A binder to this site on GemA, a regulatory protein from Rhodobacterales, has to cover a largely helical surface where aromatic and aliphatic side chains lie among acidic and polar ones. Covering the greasy parts is favorable, but any polar group buried along the way loses its water and needs a new partner.

Target sequence: MTANLKRQIFAQCRELGMDNDARQEMQLQVTGKSSLTDMGQADLLRVVSHLKEAGASTRPGGKKKHPRAKHGGVRFIHVLWSLLGSRGELKDPTRAGLNKFIRSRFGDTWGAEVADVDMLIEHEQISDVINALTDWCWRAGIELEQ

Starting minibinder, 68 residues: MEREMRRRFERVMARSRAPRPARALARRLFEGFLDRVRVLARRGESDAALRARFARRLRIIRLFLRSQ

Modelled complex:
């Protein structure tokens, strides 16, 4: 039982692009314990639930496909990024490019590094990104149709 | 002008069927825009230009709400 949960946690972290240091810090914040070997089943389930809220898959072993963001505002961010990319405005129109843009533009402002856009849950952060991308669309002359 | 903008925003919100979290984010986008209007007005941007910016912001808000 617990071995399966530990495998799931590793797979979810890989899917979200978290390295071992980021995983251990997350585990400390969620459970008060940095090591999986110190965790009981309740602790492990809490970590799994946290990772699912951050957008990780529910399947053990993870798949190539990145999970769709659950927050509607984050889904809209992806739409805006895709639109900018399709109009030739972006040097790197991939997810990695979006994450790099967010870290470069907002890292100092927020005082924290965000590993992946799909982990955003604060409306203030999500609105900051939406505002920046829509301003970019406007500067580029991109019409946002109804 | 600010009162008129709020009235039009609230009409968009009243017509929307989007869930509560999306509506809360839409309101944050609107309030952030009002802060920007105040800055631009102090810098001398005309009422006509501010209304044009608002029309575009409201379009973005409608698009977001419909996508939800």
């Amino acid at each position: 039982m617990t071995a399966n949960l530990k495998r799931q946690i590793f797979a979810q972290c890989r899917e979200l692009g978290m390295d071992n240091d980021a995983r251990q810090e997350m585990q400390l914040q969620v459970t008060g314990k940095s090591s999986l070997t110190d965790m009981g089943q309740a602790d492990l389930l809490r970590v799994v639930s946290h990772l699912k809220e951050a957008g990780a898959s529910t399947r053990p072993g993870g798949k190539k496909k990145h999970p769709r963001a659950k927050h509607g505002g984050v889904r809209f961010i992806h739409v805006l990024w895709s639109l900018l990319g399709s109009r030739g405005e972006l040097k790197d129109p991939t997810r990695a490019g979006l994450n790099k843009f967010i870290r470069s533009r907002f890292g100092d402002t927020w005082g924290a590094e965000v590993a992946d856009v799909d982990m955003l849950i604060e409306h203030e952060q999500i609105s900051d990104v939406i505002n920046a991308l829509t301003d970019w669309c406007w500067r580029a002359g991109i019409e946002l149709e109804q | 002008m600010e009162r008129e903008m709020r009235r039009r925003f609230e009409r968009v919100m009243a017509r929307s069927r989007a869930p509560r979290p999306a509506r809360a984010l839409a309101r944050r986008l609107f309030e952030g825009f009002l802060d920007r209007v105040r800055v631009l007005a102090r810098r001398g941007e005309s009422d006509a230009a501010l209304r044009a910016r608002f029309a575009r912001r409201l379009r973005i808000i409608r698009l977001f709400l419909r996508s939800q």

The binder met the target mainly through its second and third helices. Each variant was made from the best design so far, called the template, and compared with it. All structures and outcomes here were computed, with no affinity measurements behind them.

## Variant 1: R62Q

Binder R62, in helix 3, hydrogen-bonded to target Q146. With R62Q in place, the target was predicted to be engaged about as well as by the template. The glutamine could not be placed reliably, but the arginine's bond to the end of the target chain appeared dispensable. The template stayed.

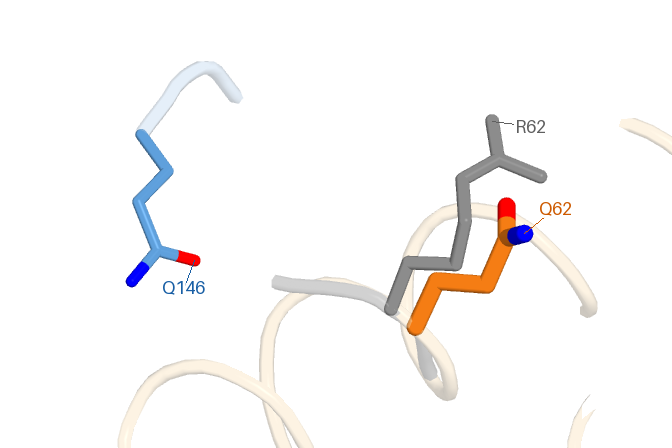
R62Q beside target Q146, with the old side chain in gray, the new one in orange and target residues in blue. Only one of the repeated predictions is pictured each time, with dashes for its possible hydrogen bonds; a bond that most other predictions lack is treated as absent in the text.

## Variant 2: L29Q

Binder L29, in helix 2, rested against target S127 and I130. The predicted effect of L29Q on binding was detrimental, and it was dropped. The model left the glutamine's position uncertain. Plausibly, a polar amide was a poor replacement for hydrocarbon next to I130.

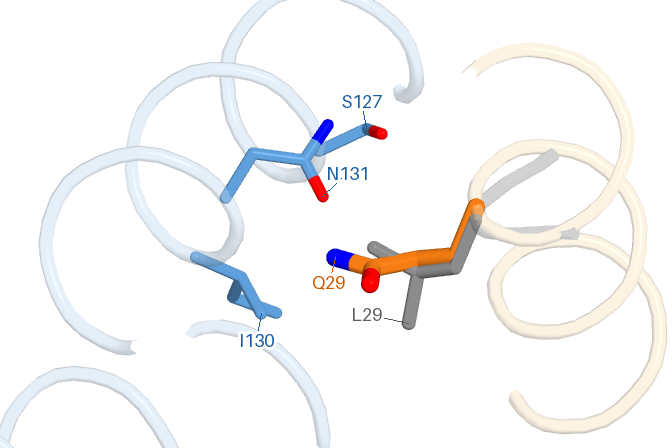
L29Q with target S127, I130 and N131.

## Variant 3: R66N

Binder R66, late in helix 3, only grazed target Q146. All told, the R66N variant was predicted to bind no differently, so the template stood. No dependable pose emerged for the asparagine, but the arginine probably had little to lose.

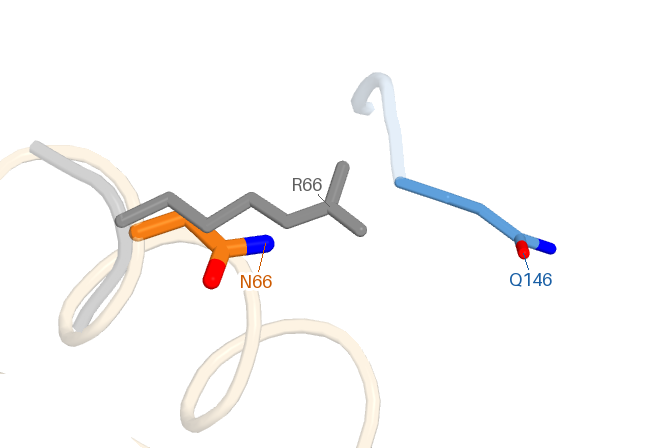
R66N near target Q146.

## Variant 4: R57Q and F64Y

Both substitutions were in helix 3. Binder R57 hydrogen-bonded to target N131 and formed a salt bridge with D135, while binder F64 lay against target G73 and F76. Checked in silico, the pair looked like an upgrade, and it became the template.

Q57 kept the bond to N131 without the salt bridge, Y64 kept both of the phenylalanine's contacts, and binder L63 now reached target Q146. These changes did not clearly explain the gain, and neither substitution was tested alone.

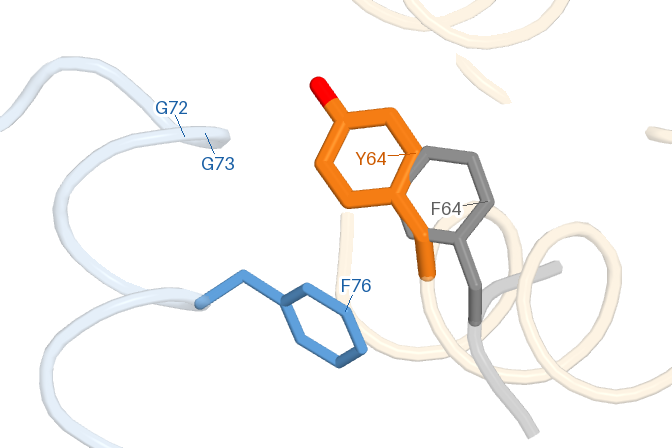
F64Y with target G72, G73 and F76.

## Variant 5: Y64S

Next came Y64S, which removed the binder ring lying on target G73 and F76. It was predicted to hurt binding badly and was discarded. The serine had no well-defined pose. A glycine leaves a flat, open spot on a helix that a ring can cover, and serine was probably far too small to do that while reaching F76.

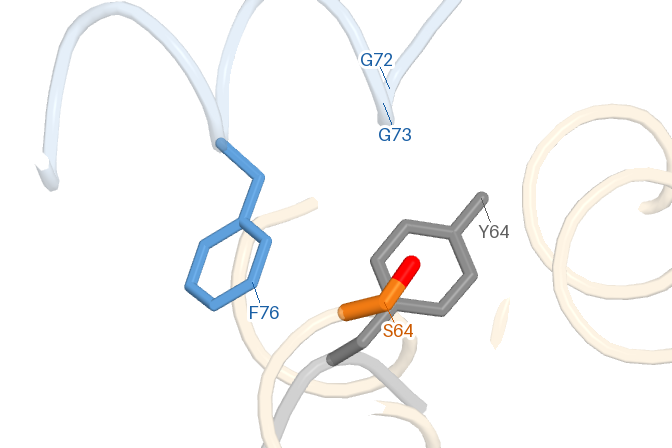
Y64S with target G72, G73 and F76.

## Variant 6: A49E

Binder A49, in helix 3, had no lasting contact with the target. With A49E in place, predicted engagement matched the template's, and the alanine stayed. The glutamate found no steady partner either, and presumably faced solvent. Binder L63 lost its contact with target Q146 at no evident cost.

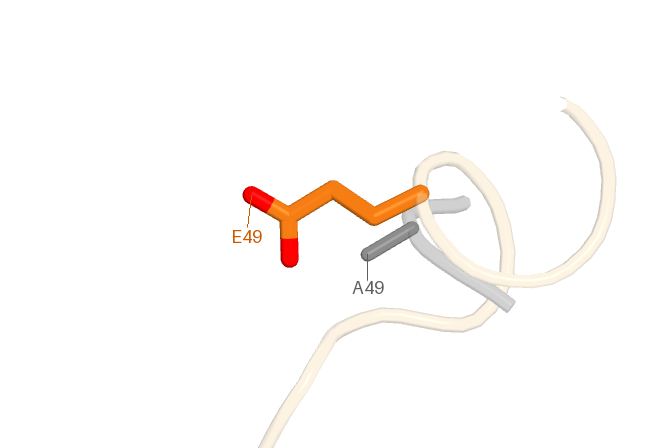
A49E, with no target residue close enough to be drawn.

## Variant 7: R56I

Binder R56, in helix 3, leaned on target W138. The predicted effect of R56I was strongly favorable, and this variant became the template.

I56 also sat against W138. Nearby, binder R53 gained a salt bridge to target D135 and contact with W138, and binder R59 met target L144, while L63 let go of Q146. Isoleucine likely offered the tryptophan a nonpolar surface without the cost of partly burying a charge, and may have let the neighboring arginines settle better.

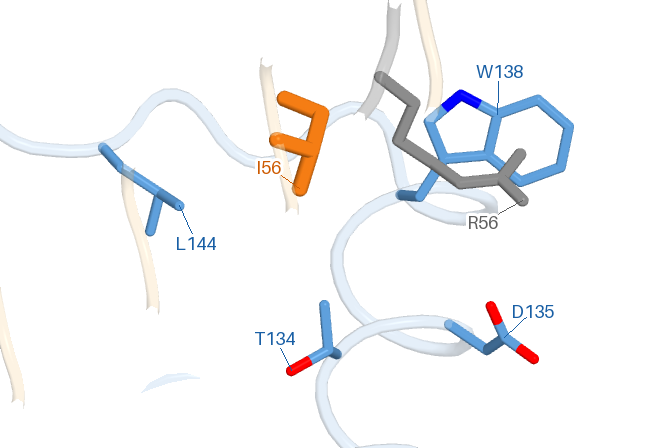
R56I with target T134, D135, W138 and L144.

## Variant 8: I60Q

Binder I60, one helical turn further along, nestled among target F76, T134 and L144. All told, the I60Q variant was predicted to bind far more weakly, and it was rejected. Its glutamine could not be located with confidence. The likely trouble was an amide stripped of water in a mostly hydrophobic recess.

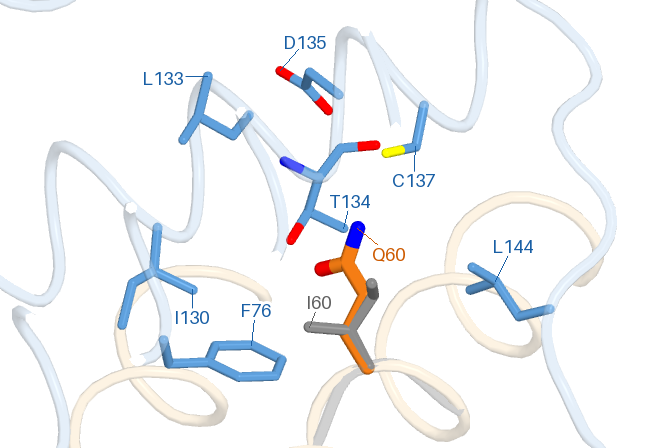
I60Q, laid onto the earlier design's pose, with target F76, I130, T134, L144 and neighbors.

## Variant 9: I56F

Binder I56 touched only target W138. In silico, I56F looked like a major upgrade, and it was carried forward as the template.

F56 kept W138 and extended to target T134, C137 and L144. The ring seemed to fill a hollow that isoleucine had only begun to occupy. Since both residues are hydrophobic, this step pointed to size and shape, beyond the earlier removal of charge.

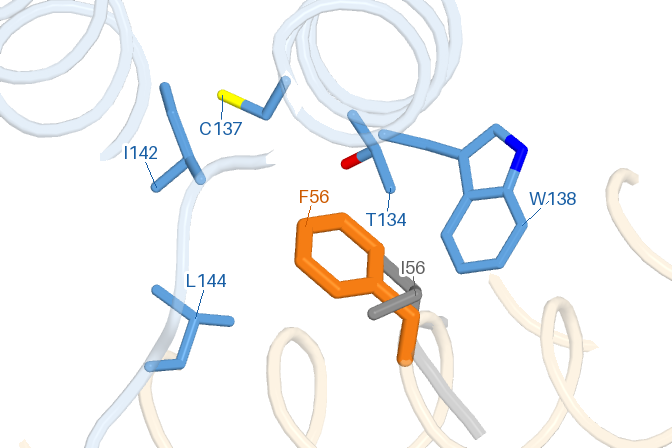
I56F with target T134, C137, W138, I142 and L144.

## Variant 10: A24G

A24G removed a helix 2 methyl group that just brushed target H123. It was not predicted to change binding and was not adopted. G24 made no steady contact, suggesting that the methyl had contributed little. Glycine also tends to destabilize helices, though no penalty showed here.

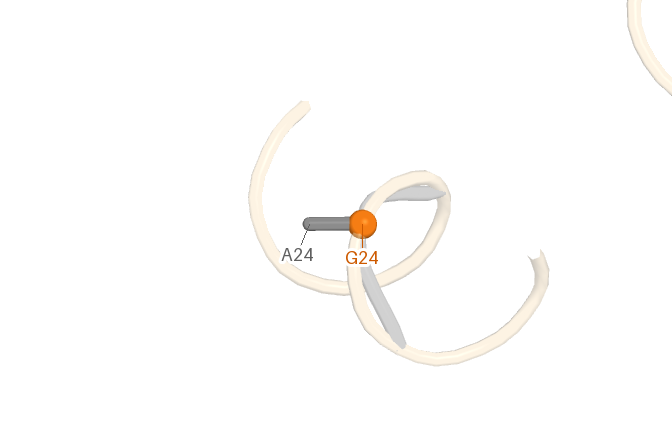
A24G, with the old binder laid onto the new pose and no target residue near enough to draw.

## Variant 11: L29F

In this template, binder L29 lay against target S127 and I130 and made a backbone hydrogen bond to N131. With L29F in place, the target was predicted to be engaged far less well, so leucine stayed.

F29 still touched S127 and I130, but the hydrogen bond disappeared and binder Y64 lost target G73. The ring may have been too bulky, nudging the binder out of position. Together with L29Q, this suggested that both shape and nonpolar character mattered here.

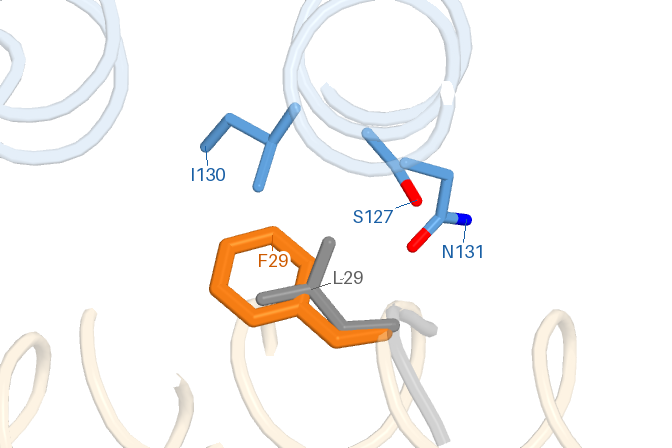
L29F with target S127, I130 and N131.

## Variant 12: L25V

Binder L25, in helix 2, spanned target H123, I126 and S127. The computed effect of L25V was neutral, and the template was kept. The shorter valine reached only H123, so the contacts with I126 and S127 apparently added little.

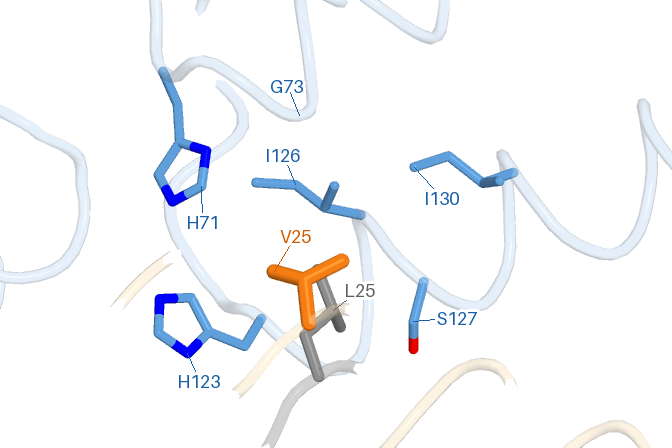
L25V with target H123, I126, S127 and neighbors.

## Variant 13: R28L

Binder R28, also in helix 2, ran alongside target H123 and E124. All told, the R28L variant was expected to bind about as strongly, and it was not taken up. Leucine touched the same residues. Despite the nearby acid, the arginine seemed to have been supplying surface more than useful charge.

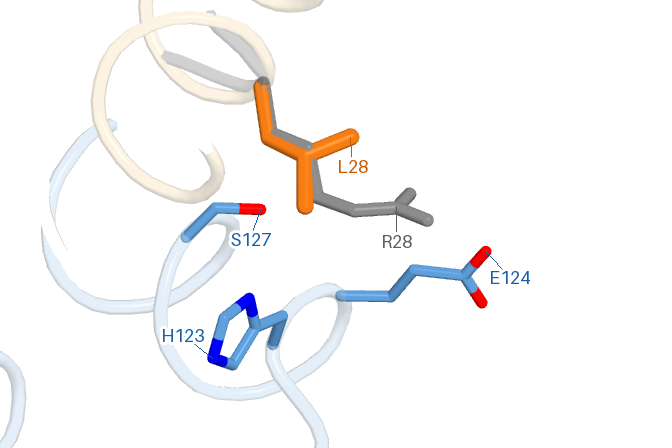
R28L with target H123, E124 and S127.

## Variant 14: Q57Y and L63M

In helix 3, binder Q57 hydrogen-bonded to target N131, and binder L63 touched target F76. Checked computationally, Q57Y with L63M looked like a downgrade, and neither was kept.

Y57 traded N131 for contact with target T134 and a hydrogen bond to D135. M63 reached target E25, Q29 and L144 as well as F76, and binder F33 picked up target N131 and T134. Meanwhile, binder L25 lost I126, L29 lost its backbone bond to N131, and A52 lost W138. The new contacts may have come at the price of a poorer overall fit, but the blame could not be assigned to either substitution.

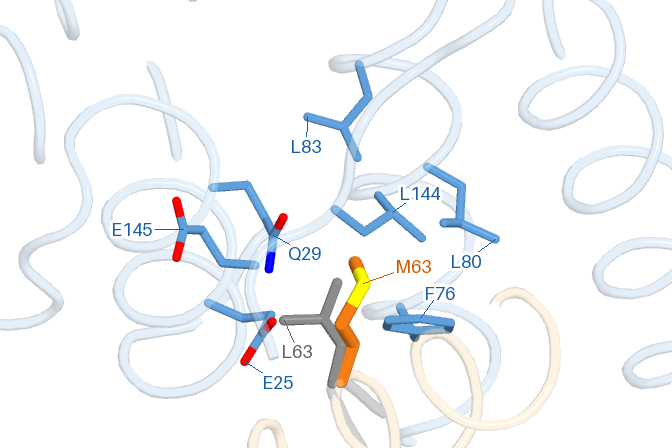
L63M, with the old binder laid onto the new pose, among target E25, Q29, F76, L144 and neighbors.

## Variant 15: L29Y and R53F

This pair replaced binder L29, which met target S127, I130 and N131, and binder R53, which paired with target D135 and leaned on W138. Together they were predicted to hurt binding severely, and the template stood.

Y29 retained only I130, while F53 scarcely reached D135 and W138. Binder L25 came away from I126 and S127, and F56 from T134. Crowding at position 29 would fit the L29F result, although the lost salt bridge could also have contributed.

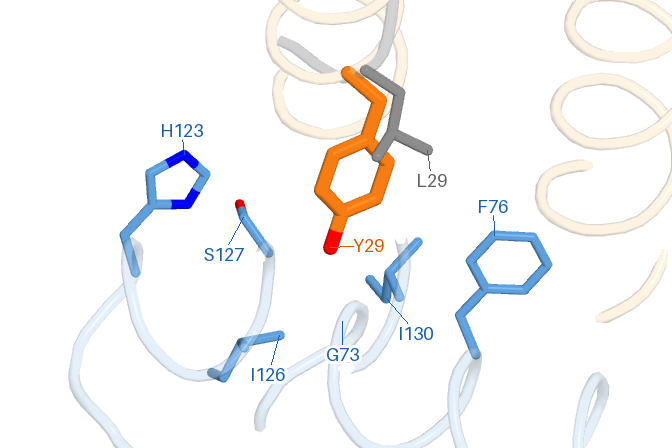
L29Y, with the old binder laid onto the new pose, near target F76, I126, S127, I130 and neighbors.

## Variant 16: Y64I and Q68Y

Binder Y64 covered target G73 and F76, while Q68, in the binder's tail, touched target G72 and hydrogen-bonded to its backbone. With Y64I and Q68Y in place, predicted engagement was worse than the template's, so both were dropped.

I64 held F76 and reached I130 but left G73. Y68 stayed on G72 and bonded to the G73 backbone instead. Binder R36 also came close to the like-charged target R139. Losing the flat ring over G73 would agree with Y64S, but this variant could not separate that from the other changes.

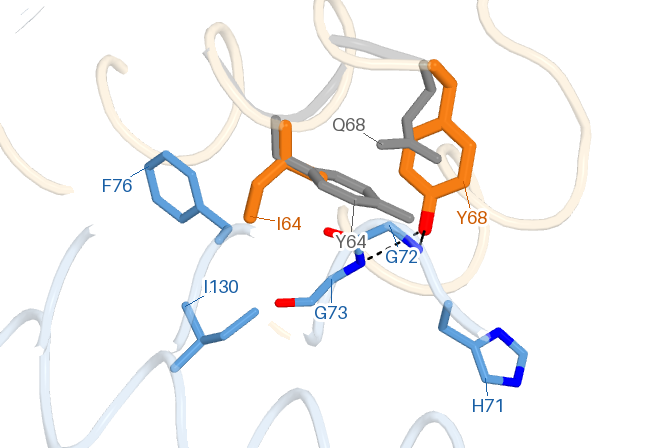
Y64I and Q68Y, with the old binder laid onto the new pose, beside target H71, G72, G73, F76 and I130.

## Variant 17: L63N

Binder L63 rested on target F76. The predicted effect of L63N was neutral, and the template stayed. Asparagine kept the F76 contact. Its tolerance here, unlike glutamine at position 60, suggested that position 63 lay at the rim, where an amide could stay hydrated.

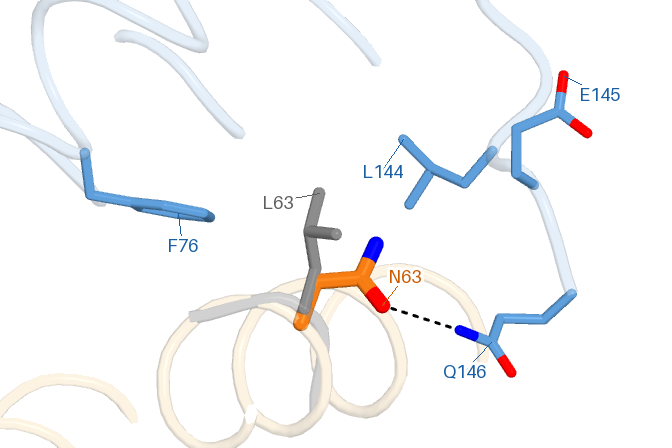
L63N with target F76, L144, E145 and Q146.

## What this target wants

The best design came from variant 9. It carried R56F, R57Q and F64Y relative to the start and was predicted to bind far better, with a confidently modelled interface.

Final sequence: MEREMRRRFERVMARSRAPRPARALARRLFEGFLDRVRVLARRGESDAALRARFAFQLRIIRLYLRSQ

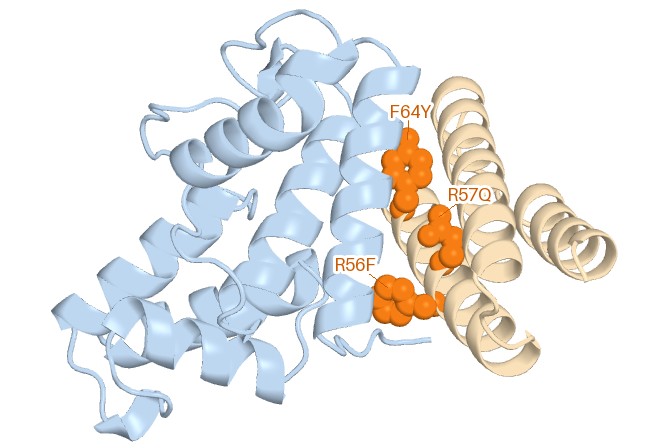
The final complex, with the target in pale blue, the binder in pale orange and side chains that differ from the start as orange spheres.

The predictions favored a hydrophobic stripe along binder helix 3: phenylalanine at 56 against target T134, C137, W138 and L144, a nonpolar residue such as isoleucine at 60 against F76, T134 and L144, and an aromatic ring at 64 over G73 and F76. On helix 2, they favored leucine at 29, against target S127 and I130.

Around that core, binder Q57 bonded to target N131, and binder R36 and R53 paired with target D135, though their individual worth was never isolated. Binder positions 24, 25, 28, 49, 62, 63 and 66 each tolerated the single substitution tried alone there.

The predictions argued against arginine at 56, a polar amide at 29 or 60, a small side chain at 64, and an aromatic ring at 29. Extra bulk was favored where the target seemed to have room for it, in the hollow beside W138.